# Design review: a minibinder for a Paenibacillus AsmA domain-containing protein

The target was an AsmA domain-containing protein from Paenibacillus, and the sequence used may represent a single domain. Its binding site lay mainly across strands, with contributions from helices and a loop.

Target sequence: MNRSWWIGAALVVTAASALLLPRMEILQSSPKAASGTVETFSQRTDKLVLGEGNLVDALGSISFHLPIGSVSWEEGVLSLDLKVTDTAVRPGDVYADMSNALSFAFRNTENANQVLLRIMAEDRWIGSSRLLLAADARRSELTPELLEELENAGNIPLPPSLKSALRISETSLWKNQFIVP

Starting design, a 94-residue minibinder: SDVTTRTVETSEGTFVVTRARAPDEPDDIFVTLKGAESEPVTLSEDDARAIAAAAGLDPDSPDARRLRELLQRSASAAALRPDGDIPDFFSVDQ

The two are predicted to dock like this:
Amino acid sequence: MNRSWWIGAALVVTAASALLLPRMEILQSSPKAASGTVETFSQRTDKLVLGEGNLVDALGSISFHLPIGSVSWEEGVLSLDLKVTDTAVRPGDVYADMSNALSFAFRNTENANQVLLRIMAEDRWIGSSRLLLAADARRSELTPELLEELENAGNIPLPPSLKSALRISETSLWKNQFIVP
Amino acid sequence: SDVTTRTVETSEGTFVVTRARAPDEPDDIFVTLKGAESEPVTLSEDDARAIAAAAGLDPDSPDARRLRELLQRSASAAALRPDGDIPDFFSVDQ
């Protein structure tokens, strides 16, 4: 039971400690595209063309507070699950991670047109994952001002205009456990 | 798992249907279209019924009609609770 929690934490640790640990834990069965053709993203001055072959390395380079639960790519659509595994996580941490993911997709790639983002919680008492937030962010609707507003929202409920712009849906669980104690 | 995800192929593309169990409340249903732009979509009767069924709704129910309306008005993204309430966190940019 306790060791299944480390899958999410290992993704965060691997992203933060990629300099310390080899990629064996994440890429033991990695796709052919991870065979070393992907350059480090810190060296690029141009926008990245995102695809299956560089997806894990690209998302892994982002400094998230939340571990990545899953990531997938299909024809301009990035699907990303981030996990809340610790009750000490604050709303502001979630919002900052959402802003970082969207900023990466829309500012640092040239071909991500939509991000389907889900914030998932591990329910330790019943041993299942639960949805906290869902977002459907689209490149044509997103502005730098919206990303800055999201990043700086703090530990309070998001304003309705921001939720509408990012098509953010909040579950009862999010409201009950994170916004209204 | 307390979250189910299903895909529905339609004439407008692939819809992703997420149903999330809520503690002591009706489930939350979230639906989005992959590759959606900002334009409204029109759903055929058959497509609307398929999406509703994937969400676990009776296609002839008021909730299914509300889901179709929300998807068409909100450029193919909608959130719904099956008890007939429109969720507070879902808004239409009008």
């Amino acid at each position: 039971m306790n060791r299944s929690w480390w899958i999410g934490a290992a993704l965060v640790v691997t992203a933060a400690s990629a300099l310390l640990l080899p990629r064996m834990e994440i890429l033991q069965s990695s796709p052919k595209a991870a065979s070393g053709t992907v350059e480090t993203f810190s060296q690029r001055t141009d926008k990245l063309v995102l695809g299956e072959g560089n997806l894990v390395d690209a998302l892994g380079s982002i400094s998230f507070h939340l571990p990545i639960g899953s990531v997938s790519w299909e024809e301009g659509v990035l699907s990303l699950d981030l996990k809340v595994t610790d009750t000490a996580v604050r709303p502001g941490d979630v919002y900052a991670d959402m802003s970082n993911a969207l900023s990466f997709a829309f500012r640092n790639t040239e071909n991500a047109n939509q991000v389907l983002l889900r914030i998932m919680a591990e329910d330790r008492w019943i041993g299942s994952s639960r949805l906290l937030l869902a977002a459907d962010a689209r490149r044509s609707e997103l502005t730098p001002e919206l990303l800055e507003e999201l990043e700086n929202a703090g530990n309070i409920p998001l304003p309705p205009s921001l939720k509408s712009a990012l098509r953010i849906s909040e579950t009862s669980l999010w409201k009950n456990q994170f916004i209204v104690p | 798992s307390d979250v189910t995800t299903r895909t529905v192929e339609t004439s407008e593309g692939t819809f992703v249907v997420t149903r999330a169990r809520a503690p002591d409340e009706p489930d939350d249903i979230f639906v989005t279209l992959k590759g959606a732009e900002s334009e409204p979509v029109t759903l055929s009767e058959d497509d609307a019924r398929a999406i509703a069924a994937a969400a676990g709704l009776d296609p002839d129910s008021p909730d299914a009609r509300r889901l179709r309306e929300l998807l068409q008005r909100s450029a193919s993204a909608a959130a719904l609770r099956p008890d007939g309430d429109i969720p507070d966190f879902f808004s239409v940019d009008q």

The site mixed hydrophobic target residues, including L116, M120 and L131, with charged ones such as E74, R118, R130 and D136. All structures and binding outcomes here were computed rather than measured. Each candidate was made by editing the incumbent, the best binder so far, and was compared with it.

## K34A

Relative to the starting design, predicted binding deteriorated sharply with K34A. Binder K34, in a loop, had formed a salt bridge with target E74. Alanine offered neither the charge nor the reach for that pairing, and the candidate could not be placed reliably on the target. The edit was dropped.

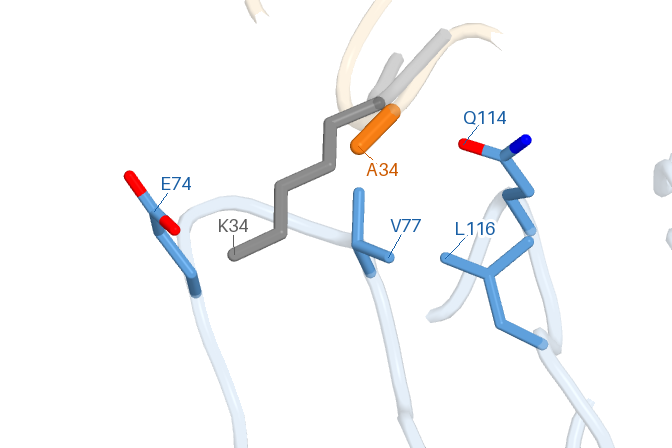
K34A overlaid on the earlier pose, with the old side chain gray, the new one orange, and target E74, V77, Q114 and L116 blue. Here and below, any dashes link polar atoms that lie close in one sampled model; the text goes by what most predictions agree on, which may be fewer bonds.

## K34F

Following K34F, the binder was predicted to bind far more weakly. Phenylalanine supplied bulk but no charge to pair with target E74, and no dependable binding arrangement emerged. Taken with K34A, this suggested that the position needed lysine's positive charge. K34 stayed.

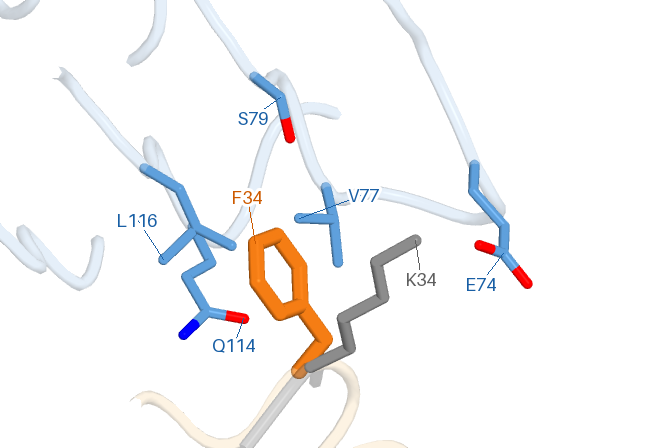
K34F overlaid on the earlier pose, near target E74, V77, S79, Q114 and L116.

## F89H

With F89H, the complex was expected to form more readily. In the binder's third helix, F89 had rested against target K163, S169 and E170, whereas histidine held no consistent contact in this candidate. A smaller, more polar ring may have suited that polar surface, though the contacts did not explain the gain. This candidate became the incumbent.

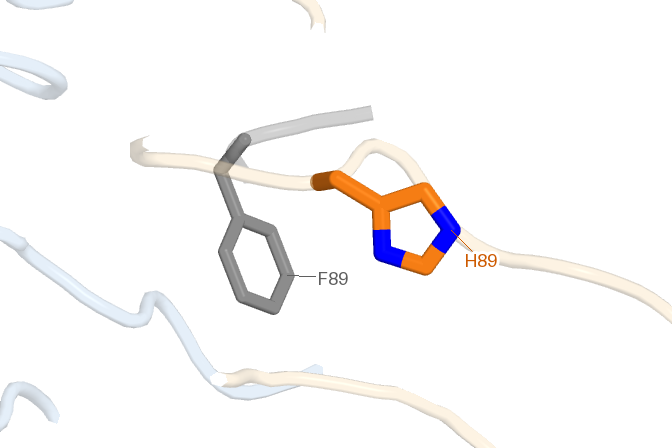
F89H with the old binder overlaid on the new pose and no target residue close enough to draw.

## Q94D

Q94D was expected to leave the strength of the complex about unchanged. The binder's terminal glutamine had only grazed target P160, and aspartate found no lasting partner, consistent with a peripheral position. The incumbent kept Q94.

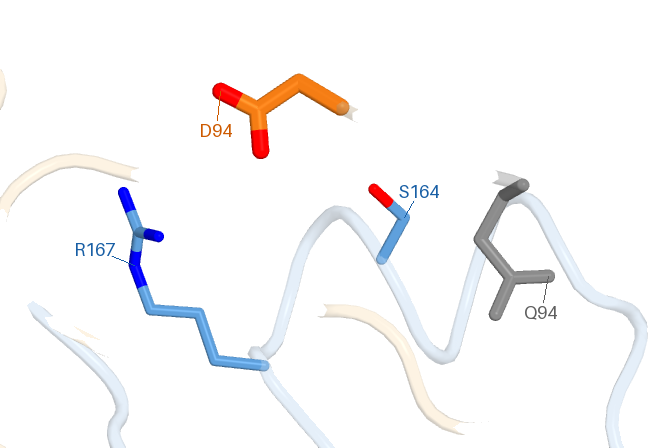
Q94D with the old binder overlaid on the new pose, near target S164 and R167.

## V3T

The predicted effect of V3T was strongly unfavorable for binding. In the binder's first strand, V3 had nestled against target M120, R130 and L131. Threonine retained only the M120 packing and hydrogen-bonded to the backbone of target S129 as the pose shifted. Since the two side chains are similar in size, the likely cost was placing a hydroxyl in a largely nonpolar contact. V3 was retained.

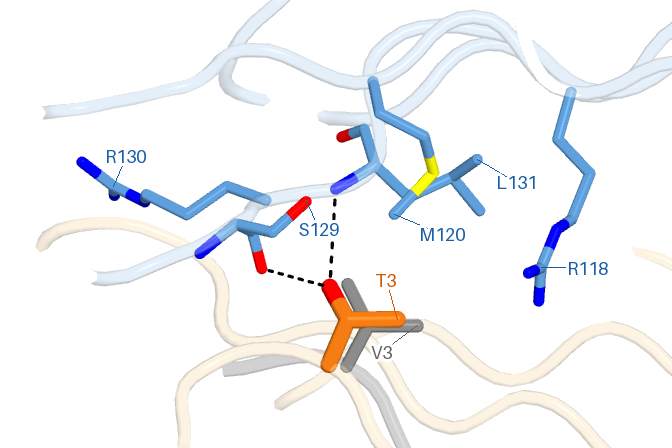
V3T beside target R118, M120, S129, R130 and L131.

## D28E

Relative to the incumbent, modelled binding deteriorated with D28E. In the binder's third strand, D28 had lain against target T171 and hydrogen-bonded to the backbone of target S172. Glutamate preserved these interactions and added a hydrogen bond to S172, so the contacts did not account for the decline. Its longer side chain may have been costlier to hold still. D28 stayed.

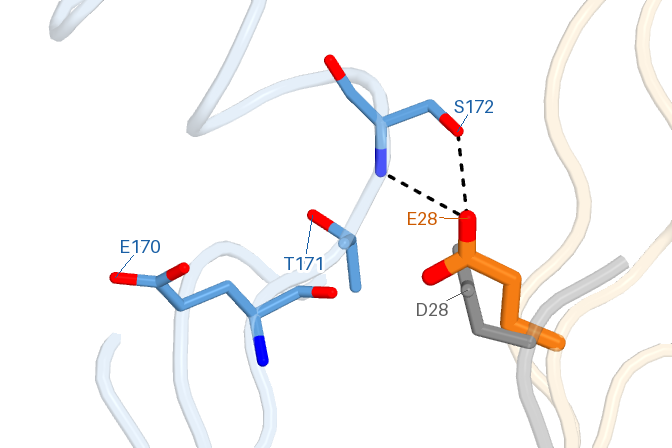
D28E beside target E170, T171 and S172.

## D2N, T5W and E25T

Following D2N, T5W and E25T, the binder was predicted to bind much more weakly. Binder loop residue D2 had packed against target R130 and formed a salt bridge with it. Binder T5, in the first strand, had hydrogen-bonded to target R118, and binder loop residue E25 to target S172 and N176. The candidate had no trustworthy pose. Lost negative charge or tryptophan's bulk could have been responsible, but their effects were not separated. None of the edits was kept.

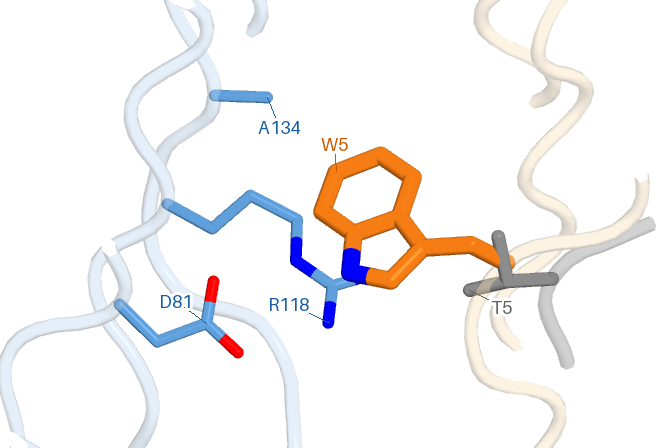
T5W overlaid on the earlier pose, near target D81, R118 and A134.

## T5W, R81Y and Q94F

With T5W, R81Y and Q94F, the complex was expected to form far less readily. Aromatic rings replaced binder T5, the partner of target R118; binder loop residue R81, hydrogen-bonded to target S172 near the like-charged K175; and binder Q94, which brushed target P160. The candidate's placement was uncertain, and it was set aside. T5W was shared with the preceding candidate, making it a suspect, although it was not tested alone.

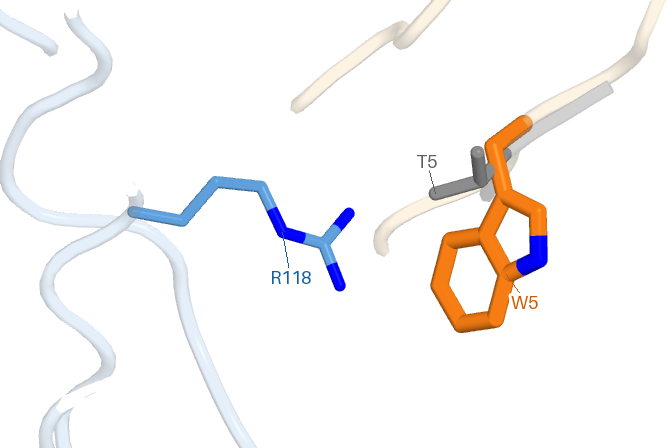
T5W overlaid on the earlier pose, near target R118.

## P23D, K34A and A75P

Against the incumbent, computed binding deteriorated greatly with P23D, K34A and A75P. All lay in binder loops: P23 had skimmed target R130, K34 had paired with target E74, and the A75 backbone had hydrogen-bonded to target R138. No reliable complex was obtained. K34A alone had been very damaging and may have sufficed here, though proline could also have strained its loop. The incumbent stood.

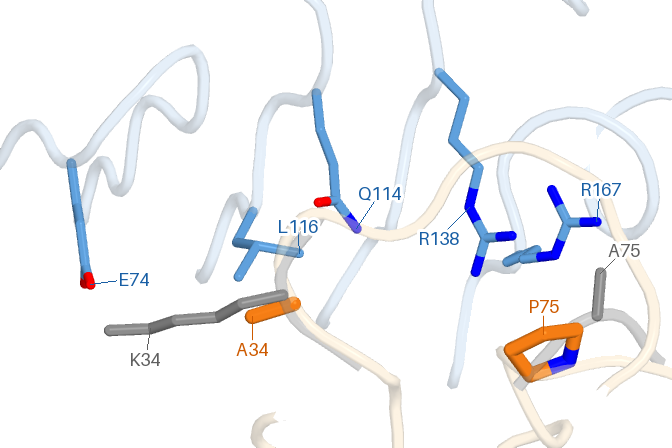
K34A and A75P overlaid on the earlier pose, near target E74, Q114, L116, R138 and R167.

## E25R, F30Y and L33V

Following E25R, F30Y and L33V, predicted binding was far weaker. Binder R25 lost glutamate's hydrogen bonds to target S172 and N176. In the binder's third strand, Y30 kept phenylalanine's packing against target S169, extended it to A134 and A135, and hydrogen-bonded to the target backbone at A135, D136 and R167. Binder V33 preserved the backbone hydrogen bond to target Q114.

Elsewhere, binder T18, K34 and A36 gained contacts, while binder D2 lost its packing against target R130 and binder D28 and R81 lost their bonds to target S172. The new contacts may not have repaid the disruption around S172, but no single edit could be blamed. All were discarded.

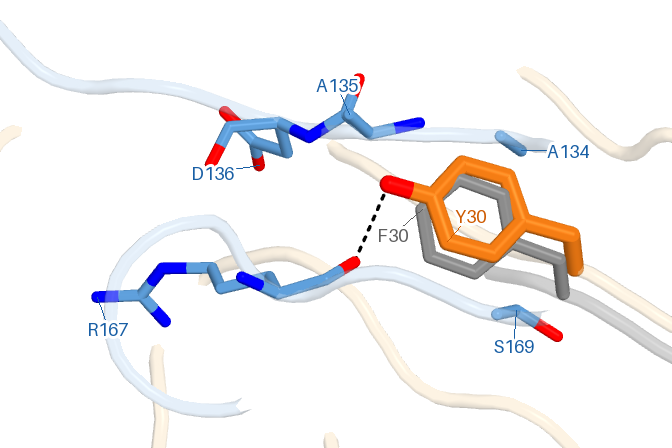
F30Y beside target A134, A135, D136, R167 and S169.

## L33A

With L33A, the complex was expected to form much less readily. The backbone hydrogen bond to target Q114 survived, and binder K34 gained packing against target V77, leaving the result unexplained by contacts. One possibility was that alanine was too small to support this end of the binder's third strand. The edit was dropped.

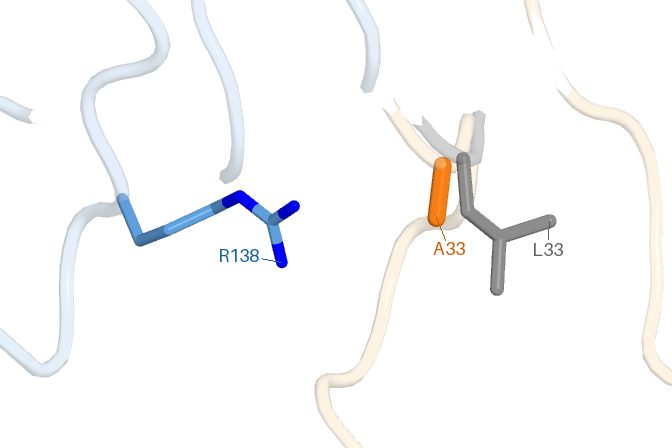
L33A with the old binder overlaid on the new pose, near target R138.

## A20D

A20D was expected to strengthen the complex. In the binder's second strand, A20 had packed against target L131. Aspartate kept that contact, hydrogen-bonded to the L131 backbone, and added packing and a salt bridge with target R130. A short carboxylate seemed well placed to engage both the arginine and the neighboring backbone. Binder T18 also gained a hydrogen bond to target R118, while binder D2 stopped packing against R130. This candidate became the incumbent, carrying A20D with F89H.

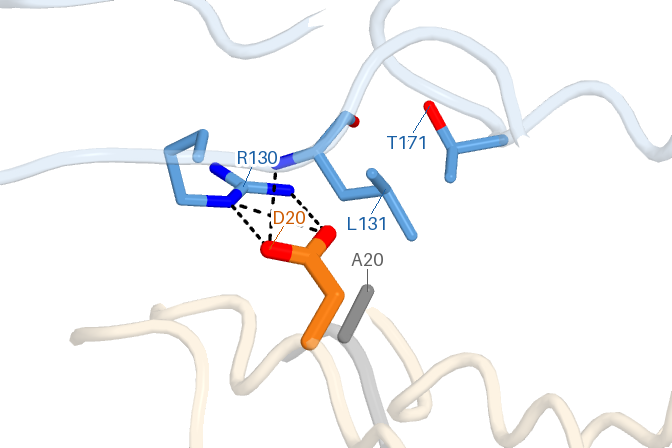
A20D beside target R130, L131 and T171.

## D20E

The computed effect of D20E was strongly unfavorable for binding. Where aspartate had engaged target R130 and L131, glutamate left the binder without a convincing pose. The charge was unchanged and alanine had been tolerated, so the extra length was the probable problem. D20 was retained.

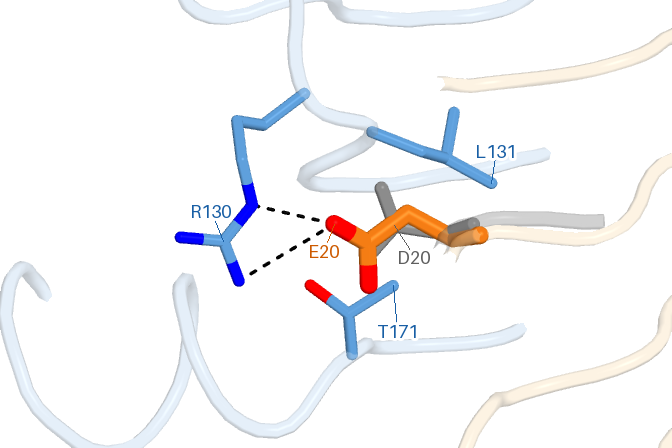
D20E beside target R130, L131 and T171.

## R21D, A75E and H89Y

Relative to the incumbent, predicted binding deteriorated with R21D, A75E and H89Y. Binder loop position 21 remained in marginal contact with target R130. Binder E75 kept the backbone bond to target R138 and gained a salt bridge with target R167, but approached the like-charged target E141. Where binder H89 had made only light contact, tyrosine packed against target K163, I168, S169, E170 and K175 and hydrogen-bonded to K175.

Meanwhile, binder T32, S38 and S74 lost contacts with target D136, E141 and R167, respectively. Repulsion or the larger ring may have unsettled the interface, but neither was isolated. The incumbent stood.

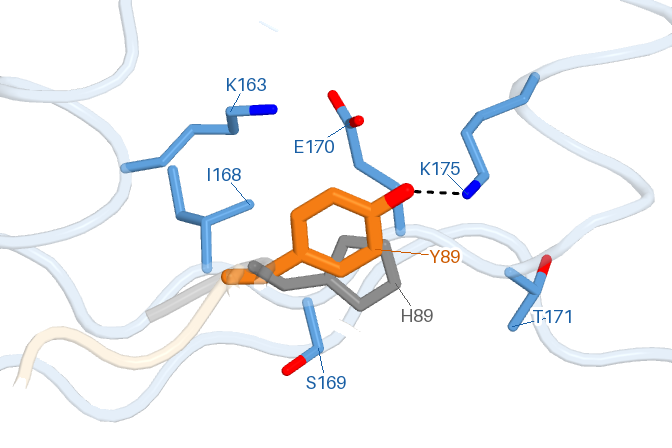
H89Y beside target K163, I168, S169, E170, T171 and K175.

## A22S, L33E and S74N

Following A22S, L33E and S74N, the binder was predicted to bind more strongly. Binder loop position 22 still only grazed target R130. Binder E33 kept the backbone hydrogen bond to target Q114, and N74, in the binder's second helix, kept the one to target R167. Binder V92 gained packing against target P160, but the contacts did not reveal which edit helped. Glutamate's acceptance suggested that position 33 did not have to be hydrophobic. All three edits passed into the new incumbent.

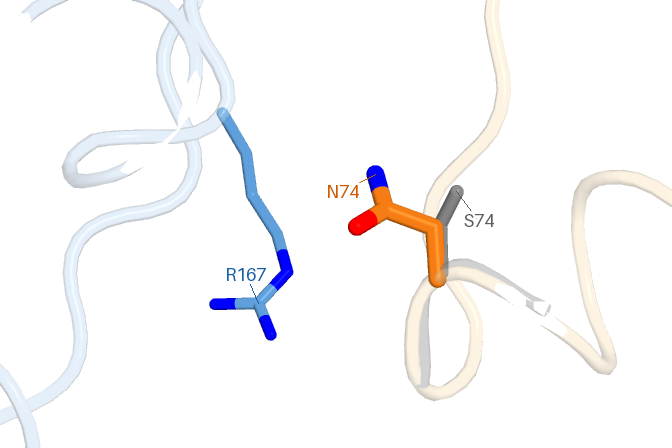
S74N beside target R167.

## S76F

S76F was expected to weaken the complex greatly. In a binder loop, S76 had lightly touched target D136 and R138. Phenylalanine instead leaned against target R167, while binder S38 lost its hydrogen bond to target S140 and binder V92 its packing against target P160. The ring may have been too bulky for this polar region, disturbing contacts elsewhere. S76 stayed.

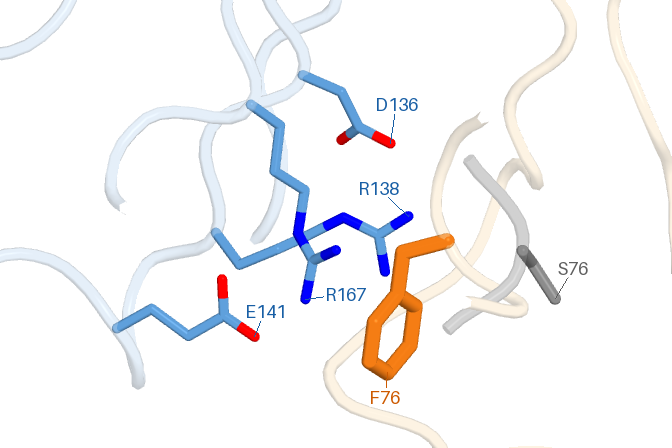
S76F beside target D136, R138, E141 and R167.

## A20D, A22S, L33E, S74N and F89H together

The best design overall carried these five edits. It ranked far above the start in predicted binding, and its interface was modelled with confidence.

Final sequence: SDVTTRTVETSEGTFVVTRDRSPDEPDDIFVTEKGAESEPVTLSEDDARAIAAAAGLDPDSPDARRLRELLQRNASAAALRPDGDIPDHFSVDQ

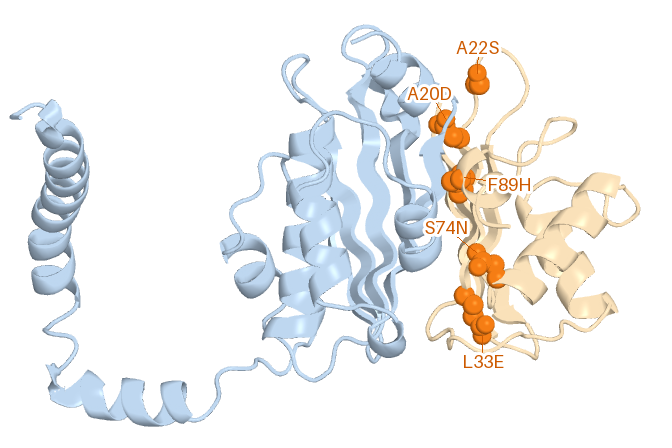
The whole final complex, with the target pale blue, the binder pale orange, and side chains that differ from the start as orange spheres.

For this target, the predictions favored a lysine at binder position 34 to pair with target E74, a nonpolar valine at 3 against target M120, R130 and L131, and a short acidic side chain at 20 to engage target R130 and the L131 backbone. They preferred aspartate to glutamate at binder position 28, and histidine to phenylalanine at 89. In the final model, that histidine packed against target K163 and S169 and hydrogen-bonded to S169 and the E170 backbone.

Supporting contacts came from binder F30 against target L131, A134, S169 and T171, and from binder T5 and T18 bonding to target R118. The binder's backbone engaged target Q114, R138 and R167, although side-chain choice still mattered at position 33, where leucine or glutamate was acceptable and alanine was not.

The predictions argued against neutralizing binder K34, adding polarity at 3, lengthening the aspartates at 20 and 28, or placing a large ring at 76 and, less certainly, at 5. They also favored preserving the wider interface, since several candidates gained local contacts yet ranked lower.